The target is an RNA polymerase sigma factor 70 region 4 type 2 domain-containing protein from Niabella.

Target sequence: MYKRLEISWTGIAIGDKDAYSNAYRKLYERFYNYGVKLVQDSGLVEDVIQEVLMMLWTNREGLPSIKNPDGYYYVLFRRALSKRAEALAKTRSLDTAGFDPEFPADVFMIRRETDTAVREKLITAINTLSPRQREALFLRFYEGFSYEETAAILGISVKATYKLMARSLLTLRDKVSVPLVYIFFLLKENFC

Starting minibinder sequence: EEEEEEEELYLELLKVFAEDVYKGRSKKEDAIEELKKQGIPMTKSLYDRFLDFIYEFYKKNNQ

Computed backbone of the complex, before any changes:
Amino acid sequence: MYKRLEISWTGIAIGDKDAYSNAYRKLYERFYNYGVKLVQDSGLVEDVIQEVLMMLWTNREGLPSIKNPDGYYYVLFRRALSKRAEALAKTRSLDTAGFDPEFPADVFMIRRETDTAVREKLITAINTLSPRQREALFLRFYEGFSYEETAAILGISVKATYKLMARSLLTLRDKVSVPLVYIFFLLKENFC
Amino acid sequence: EEEEEEEELYLELLKVFAEDVYKGRSKKEDAIEELKKQGIPMTKSLYDRFLDFIYEFYKKNNQ
Repeated sequence: MYKRLEISWTGIAIGDKDAYSNAYRKLYERFYNYGVKLVQDSGLVEDVIQEVLMMLWTNREGLPSIKNPDGYYYVLFRRALSKRAEALAKTRSLDTAGFDPEFPADVFMIRRETDTAVREKLITAINTLSPRQREALFLRFYEGFSYEETAAILGISVKATYKLMARSLLTLRDKVSVPLVYIFFLLKENFC
Repeated sequence: EEEEEEEELYLELLKVFAEDVYKGRSKKEDAIEELKKQGIPMTKSLYDRFLDFIYEFYKKNNQ
């Protein structure tokens, strides 16, 4: 939808190193921001980012056959991060093993023009969502992925993604006590 | 059948908006505009389904 990365995928595909350098910087920032919300190990997140970006360069000649490169590499990043995090949890055998994704309210930048009471209720409501619900909201509204792209990144069906989103929006509406169309307005405006 | 399956994707979102319209929280036109912005193809069929949900809320809560 919006906030697509301004990346020359065609430039990367033909070996343009400046195009790749620009993409590296932008994707690193975006993947880091997303990854640290999923895993509380910034070193692990950075290792996975480097792995995915190396794959982007190595496999660049396949880029023209990829319909949605942005979403495709988010799927690769999300999958690789989960795999690494699960492997790490196994080797540590900790009672607190696993990763506990958190999407604190400050991830959703709320415009200061928004009514303070409404803003505070929205932030509180977002924090009451399940981790999967918050991840879906983040991908849909912060990253600007379509429902189909969000479904692919989450690893669930498109139908399940619509259901997850509908339930998330219901929770936000009930907690904030405002019309649903206003919830959409707040979410879209606060990620500009 | 393929068309019917695609329509099923949108029903949960249609229901949530329909409830708001039923309760007077938003105008029907505003809800439709936002559904379109969300990428839902508001065809005649989906519009009719949307209206049906609104009327179903009315019937359910007035019996």

All structures and binding effects described here are computed predictions, and none has been measured.

## Candidate 1: V16I

Val16 sits on binder helix 1. The starting design cannot be placed reliably on the target, so its contacts are unknown. If the binder takes on V16I, its engagement with the target is predicted to be greatly enhanced.

Ile16 rests against target Ala166, Leu170, Arg173 and Leu180, and its backbone hydrogen-bonds to Arg173. The extra carbon probably helps fill this largely nonpolar patch. This candidate becomes the working design.

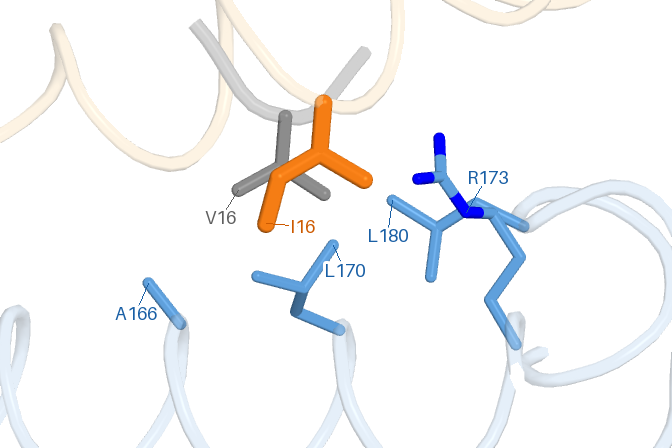
V16I beside target Ala166, Leu170, Arg173 and Leu180, with the old side chain gray, the new one orange and target residues blue. Throughout, dashed lines are the polar contacts of just the one model drawn; the text follows the consensus of the predictions, so the two can differ.

## Candidate 2: L9K+D52E

Binder Leu9, on helix 1, lies against target Val158, Lys159 and Tyr162, while Asp52, on helix 3, has no lasting target contact. Set against the working design, the variant is a stronger predicted binder.

Lys9 still meets target Lys159 and Tyr162, and Glu52 stays off the interface. Binder Glu8 gains packing against Lys159, while binder Leu13 loses it against target Tyr162 and Ala166. These shifts do not clearly explain the gain, and neither mutation can be credited alone. Both carry forward.

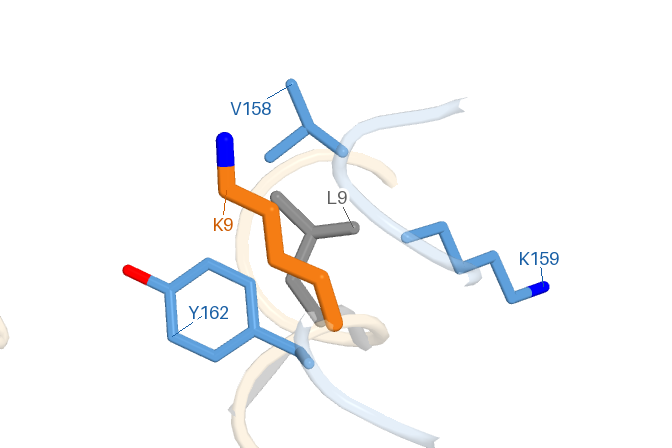
L9K beside target Val158, Lys159 and Tyr162.

## Candidate 3: D20E

Asp20, on binder helix 1, forms a salt bridge with target Arg173, touches Pro179 and hydrogen-bonds to the Leu180 backbone. The calculations indicate that D20E disfavors complex formation.

Glu20 keeps both polar interactions and packs against Leu180 instead of Pro179. Binder Leu13 and Gln38 gain contacts, but binder Ile16 parts from Arg173, and binder Glu12 loses its salt bridge to target Arg167. The longer acid may have to shift the helix to reach the same partners. Asp20 stays.

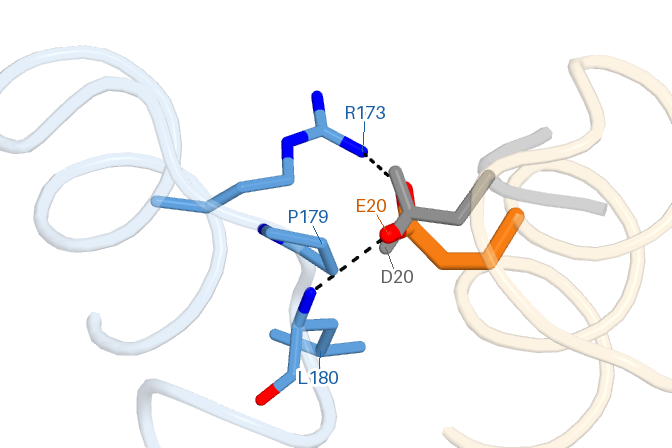
D20E beside target Arg173, Pro179 and Leu180.

## Candidate 4: I16L+F17L+R25Q+K36R

On binder helix 1, Ile16 contacts target Ala166, Leu170, Arg173 and Leu180, and Phe17 covers target Leu180, Val181 and Phe184. The binder's loop residue Arg25 touches target Pro179 near the like-charged Arg173, while Lys36 on helix 2 makes no stable contact. Predicted affinity stays about the same.

Leu16 keeps the nonpolar contacts, Leu17 reaches only Leu180, Gln25 still touches Pro179, and Arg36 remains unengaged. Relief of charge repulsion might offset the reduced packing, though the effects cannot be separated. None of these mutations is kept.

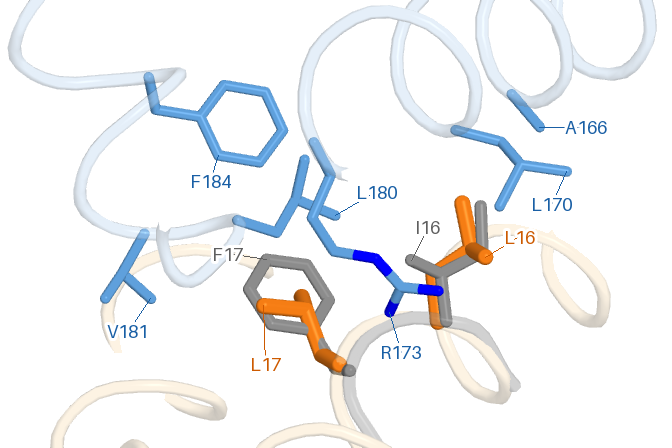
I16L+F17L beside target Ala166, Leu170, Arg173, Leu180, Val181 and Phe184.

## Candidate 5: S26W+E34L

Binder Ser26, in a loop, grazes target Pro179 and Val181. Glu34, on binder helix 2, leans on target Phe184 and forms a salt bridge with Lys188. The prediction flags a possible large loss of affinity.

No dependable pose emerges, so there are no new contacts to read. Tryptophan may be too bulky where the loop approaches the target, but either mutation could be responsible. Both are dropped.

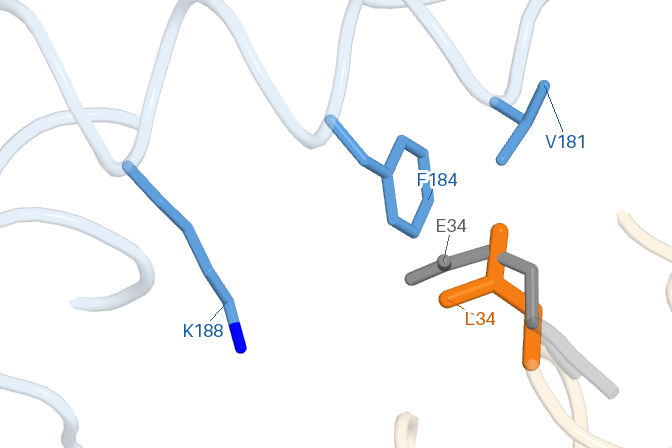
E34L beside target Val181, Phe184 and Lys188.

## Candidate 6: K9D+K37E+E52D+F57Y

Binder Lys9 contacts target Lys159 and Tyr162, and Lys37 on helix 2 just brushes target Lys188. Glu52 and Phe57, on binder helix 3, have no regular target partner. With these mutations, engagement is expected to be impaired.

Asp9 keeps the same neighbors, Glu37 gains a salt bridge to Lys188, and Asp52 and Tyr57 remain unengaged. However, binder Glu8 and Glu12 lose their salt bridges to target Lys159 and Arg167, respectively. Another acid in this acidic stretch may disturb those pairings, although K9D is not tested alone. The working design is unchanged.

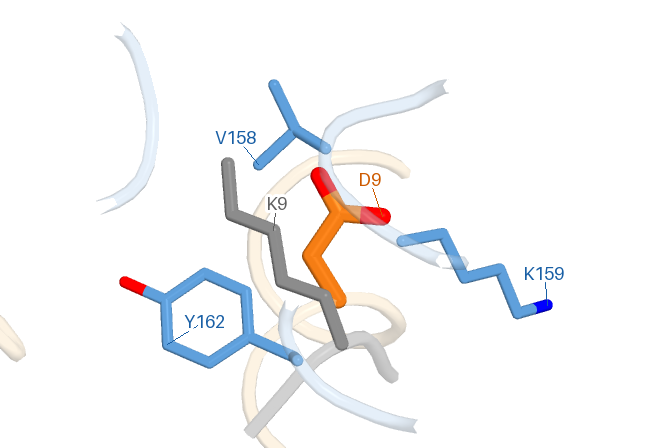
K9D beside target Val158, Lys159 and Tyr162.

## Candidate 7: Y10F+D20L+S26D+K37L

On binder helix 1, Tyr10 lies against target Tyr162, and Asp20 engages target Arg173, Pro179 and the Leu180 backbone. Binder Ser26 skims target Pro179 and Val181, as binder Lys37 does target Lys188. Compared with the working design, the variant is modelled as a far weaker binder.

It cannot be positioned with confidence. Leucine can make neither the salt bridge nor the hydrogen bond of Asp20, which is a plausible cause, though the other mutations may contribute. None carries forward.

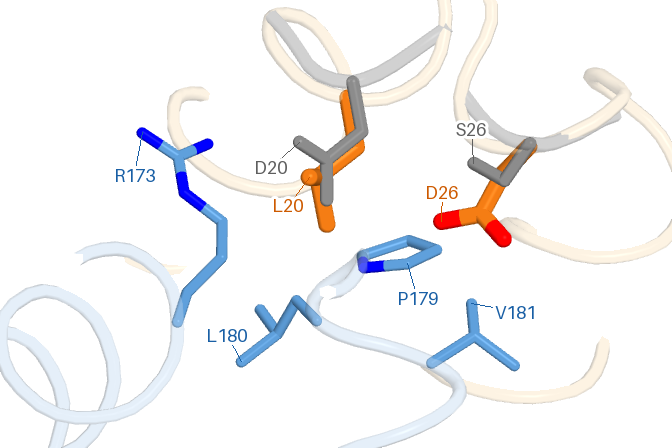
D20L+S26D laid onto the earlier design's pose, beside target Arg173, Pro179, Leu180 and Val181.

## Candidate 8: K9Q

Lys9, on binder helix 1, rests on target Lys159 and Tyr162. The calculations find K9Q roughly neutral toward complex formation.

Gln9 keeps both contacts, and binder Leu13 gains packing against target Ala166. A positive charge therefore seems unnecessary here, with a long, neutral polar side chain serving about as well. Lys9 is retained.

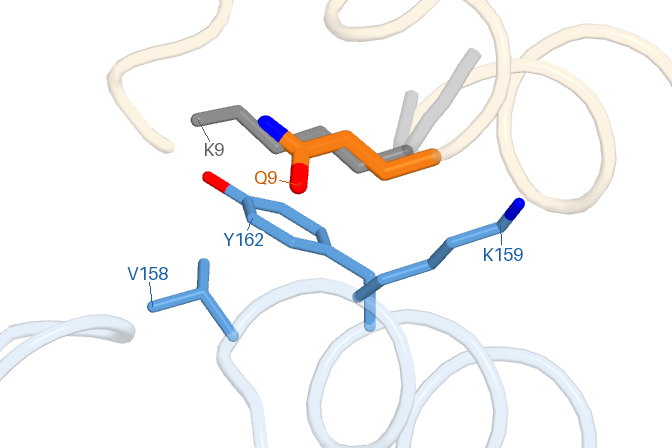
K9Q beside target Val158, Lys159 and Tyr162.

## Candidate 9: E8D+I16W

On binder helix 1, Glu8 packs and forms a salt bridge with target Lys159, while Ile16 sits among target Ala166, Leu170, Arg173 and Leu180. Predicted affinity goes down sharply.

The shorter Asp8 hardly reaches Lys159. Trp16 keeps the backbone hydrogen bond to Arg173 but packs only against Leu170, suggesting that its ring is too large for the patch. Both positions lose contacts, so this candidate cannot apportion the loss. It is set aside.

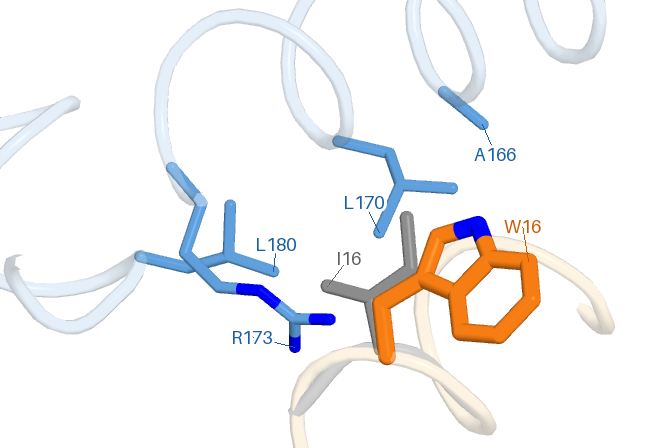
I16W beside target Ala166, Leu170, Arg173 and Leu180.

## Candidate 10: L13F

Leu13, on binder helix 1, makes only glancing contact with target Ala166, Leu169 and Leu180. The prediction flags L13F as possibly making no difference to affinity.

Phe13 spreads across target Tyr147, Tyr162, Met165, Ala166 and Leu169. Meanwhile, binder Lys9 leaves Tyr162, binder Glu12 loses its bridge to target Arg167, and binder Ile16 loses its hydrogen bond to target Arg173. The new packing seems to be paid for elsewhere. Leu13 stays.

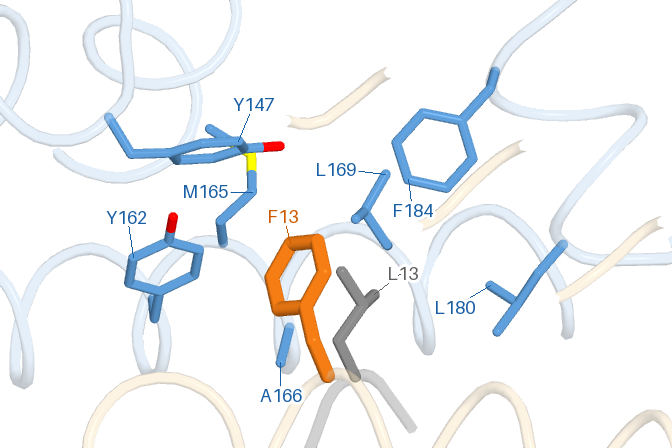
L13F beside target Tyr147, Tyr162, Met165, Ala166 and Leu169.

## Candidate 11: L13Y

The mutation again replaces binder Leu13, which lightly touches target Ala166, Leu169 and Leu180. If the binder takes on L13Y, its engagement is predicted to be severely impaired.

Tyr13 meets the same target residues as phenylalanine, adds Phe184 and hydrogen-bonds to Tyr147. Binder Ile16, however, pulls away from target Leu170 and Arg173. Since the two rings differ only by a hydroxyl, accommodating that polar group probably costs more than its hydrogen bond returns. The mutation is not kept.

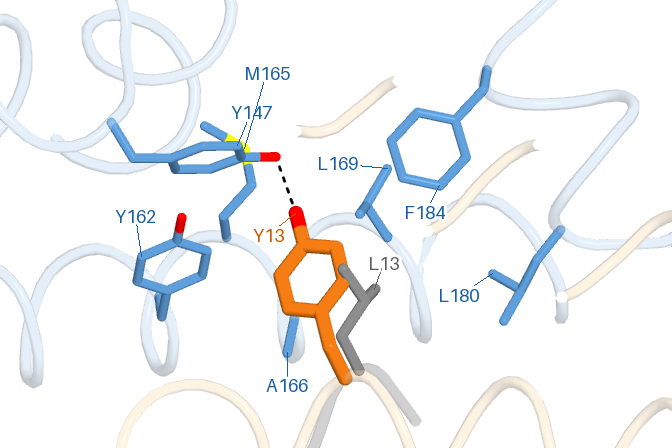
L13Y beside target Tyr147, Tyr162, Met165, Ala166, Leu169 and Phe184.

## Candidate 12: E12A+Y22A+E33K+E34I

Glu12, on binder helix 1, touches target Lys163 and forms a salt bridge with Arg167. Glu34, on binder helix 2, touches target Phe184 and pairs with Lys188. Binder Tyr22 (helix 1) and Glu33 (helix 2) have no persistent target contact. Set against the working design, the variant is a stronger predicted binder.

Ala12 keeps the Lys163 contact, Ile34 lies against target Val181 and Phe184, and Ala22 and Lys33 stay off the interface. Binder Lys9 gains a salt bridge to target Glu148, and binder Leu13 settles against target Tyr147 and Tyr162. Both old salt bridges go, as do the contacts of binder Ile16 with target Arg173 and binder Asp20 with target Pro179.

Isoleucine plausibly suits this nonpolar surface better than glutamate, and alanine may let helix 1 seat more comfortably, but no mutation is isolated. All four enter the working design.

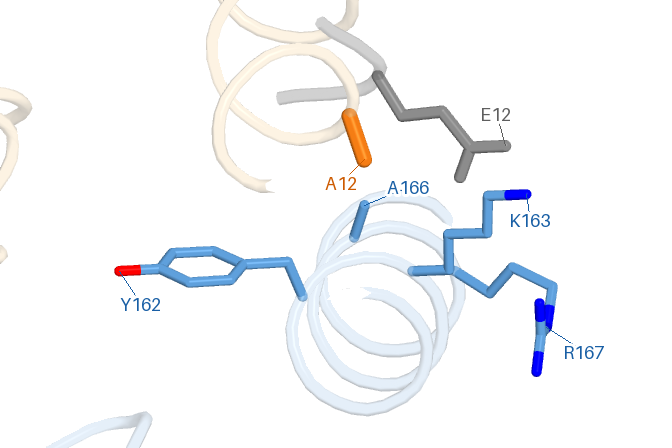
E12A beside target Tyr162, Lys163, Ala166 and Arg167.

## Candidate 13: E8D

Glu8, on binder helix 1, now only grazes target Lys159. The calculations indicate that E8D is about neutral toward complex formation.

Asp8 makes the same marginal contact, so there is probably little to lose by shortening it. This points toward I16W as the main problem in candidate 9, although Glu8 had a salt bridge to lose in that background. Glu8 stays.

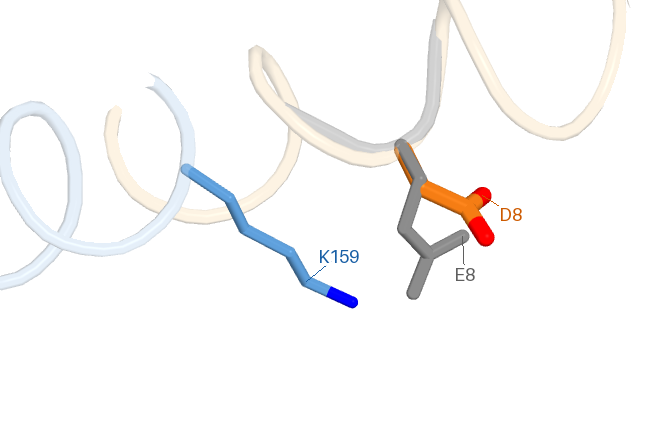
E8D beside target Lys159.

## Candidate 14: D20I

Binder Asp20 holds a salt bridge to target Arg173, and both packs against target Leu180 and hydrogen-bonds to its backbone. Predicted affinity for D20I falls steeply.

The complex no longer has a trustworthy pose. Isoleucine cannot make either polar interaction, which suggests that the carboxylate anchors this part of helix 1, consistent with the candidate carrying D20L. Asp20 is retained.

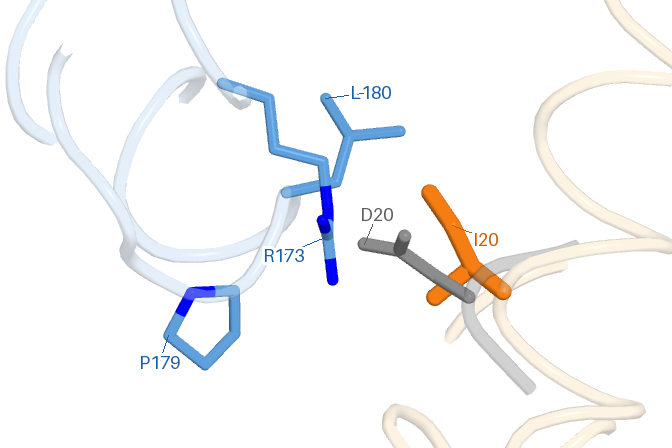
D20I beside target Arg173, Pro179 and Leu180.

## Candidate 15: A12W

Ala12, on binder helix 1, rests against target Lys163. The prediction flags a possible affinity loss for A12W.

Trp12 instead contacts target Tyr147, Tyr162, Met165, Ala166 and Leu169. Binder Lys9 loses its packing with target Val158 and Lys159, and binder Tyr10 comes off Tyr162. The large ring appears to make room by displacing its neighbors. Ala12 stays.

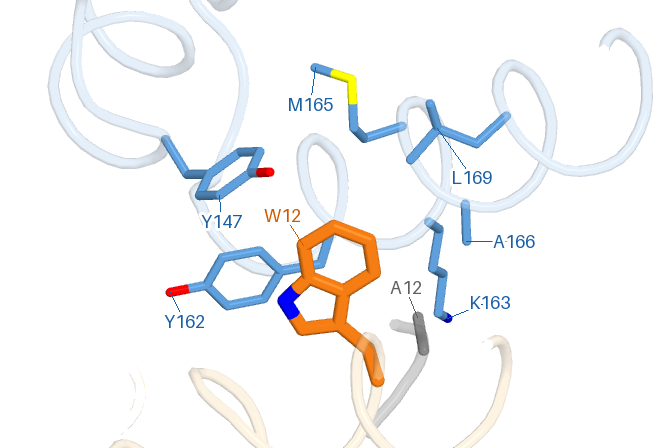
A12W beside target Tyr147, Tyr162, Lys163, Met165, Ala166 and Leu169.

## Final design

The best design overall is candidate 12, which is predicted to bind far better than the start and has a confidently modelled interface. It carries L9K+E12A+V16I+Y22A+E33K+E34I+D52E.

Final sequence: EEEEEEEEKYLALLKIFAEDVAKGRSKKEDAIKILKKQGIPMTKSLYDRFLEFIYEFYKKNNQ

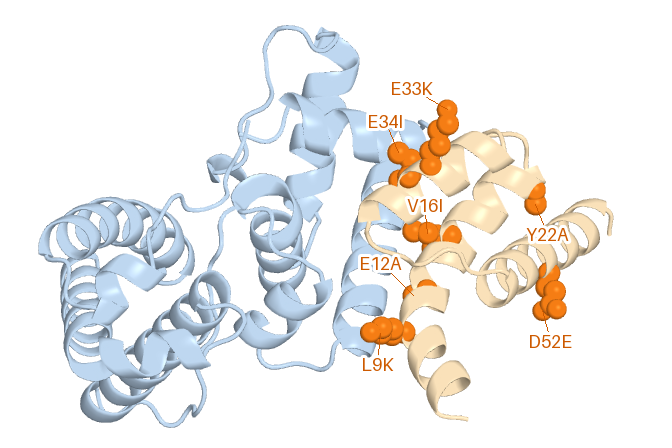
The final complex, with the target pale blue, the binder pale orange and side chains that differ from the start as orange spheres.

## What the target wants

The predictions favor a binder helix that combines medium-sized nonpolar side chains with a short acidic anchor. Binder position 16 suits isoleucine against target Ala166, Leu169, Leu170 and Leu180. Valine does far worse there, while leucine appears tolerated. Binder position 20 favors aspartate, which links target Arg173 and the Leu180 backbone, and binder Glu19 also pairs with Arg173.

Around this core, binder Phe17 and Ile34 cover target Val181 and Phe184, and binder Gln38 hydrogen-bonds to target Arg140 and Tyr147, though their individual contributions are untested. Near target Tyr162, where binder Tyr10 also packs, the predictions support lysine or glutamine at binder position 9, a small residue at 12, and leucine or phenylalanine at 13.

They argue against lengthening or removing the acid at binder position 20, against tyrosine at 13 and against tryptophan at 12. Tryptophan at 16 and replacements of binder Ser26 are also suspect, though seen only alongside other mutations. Larger rings that add contacts of their own bring no predicted benefit here when neighboring residues lose theirs.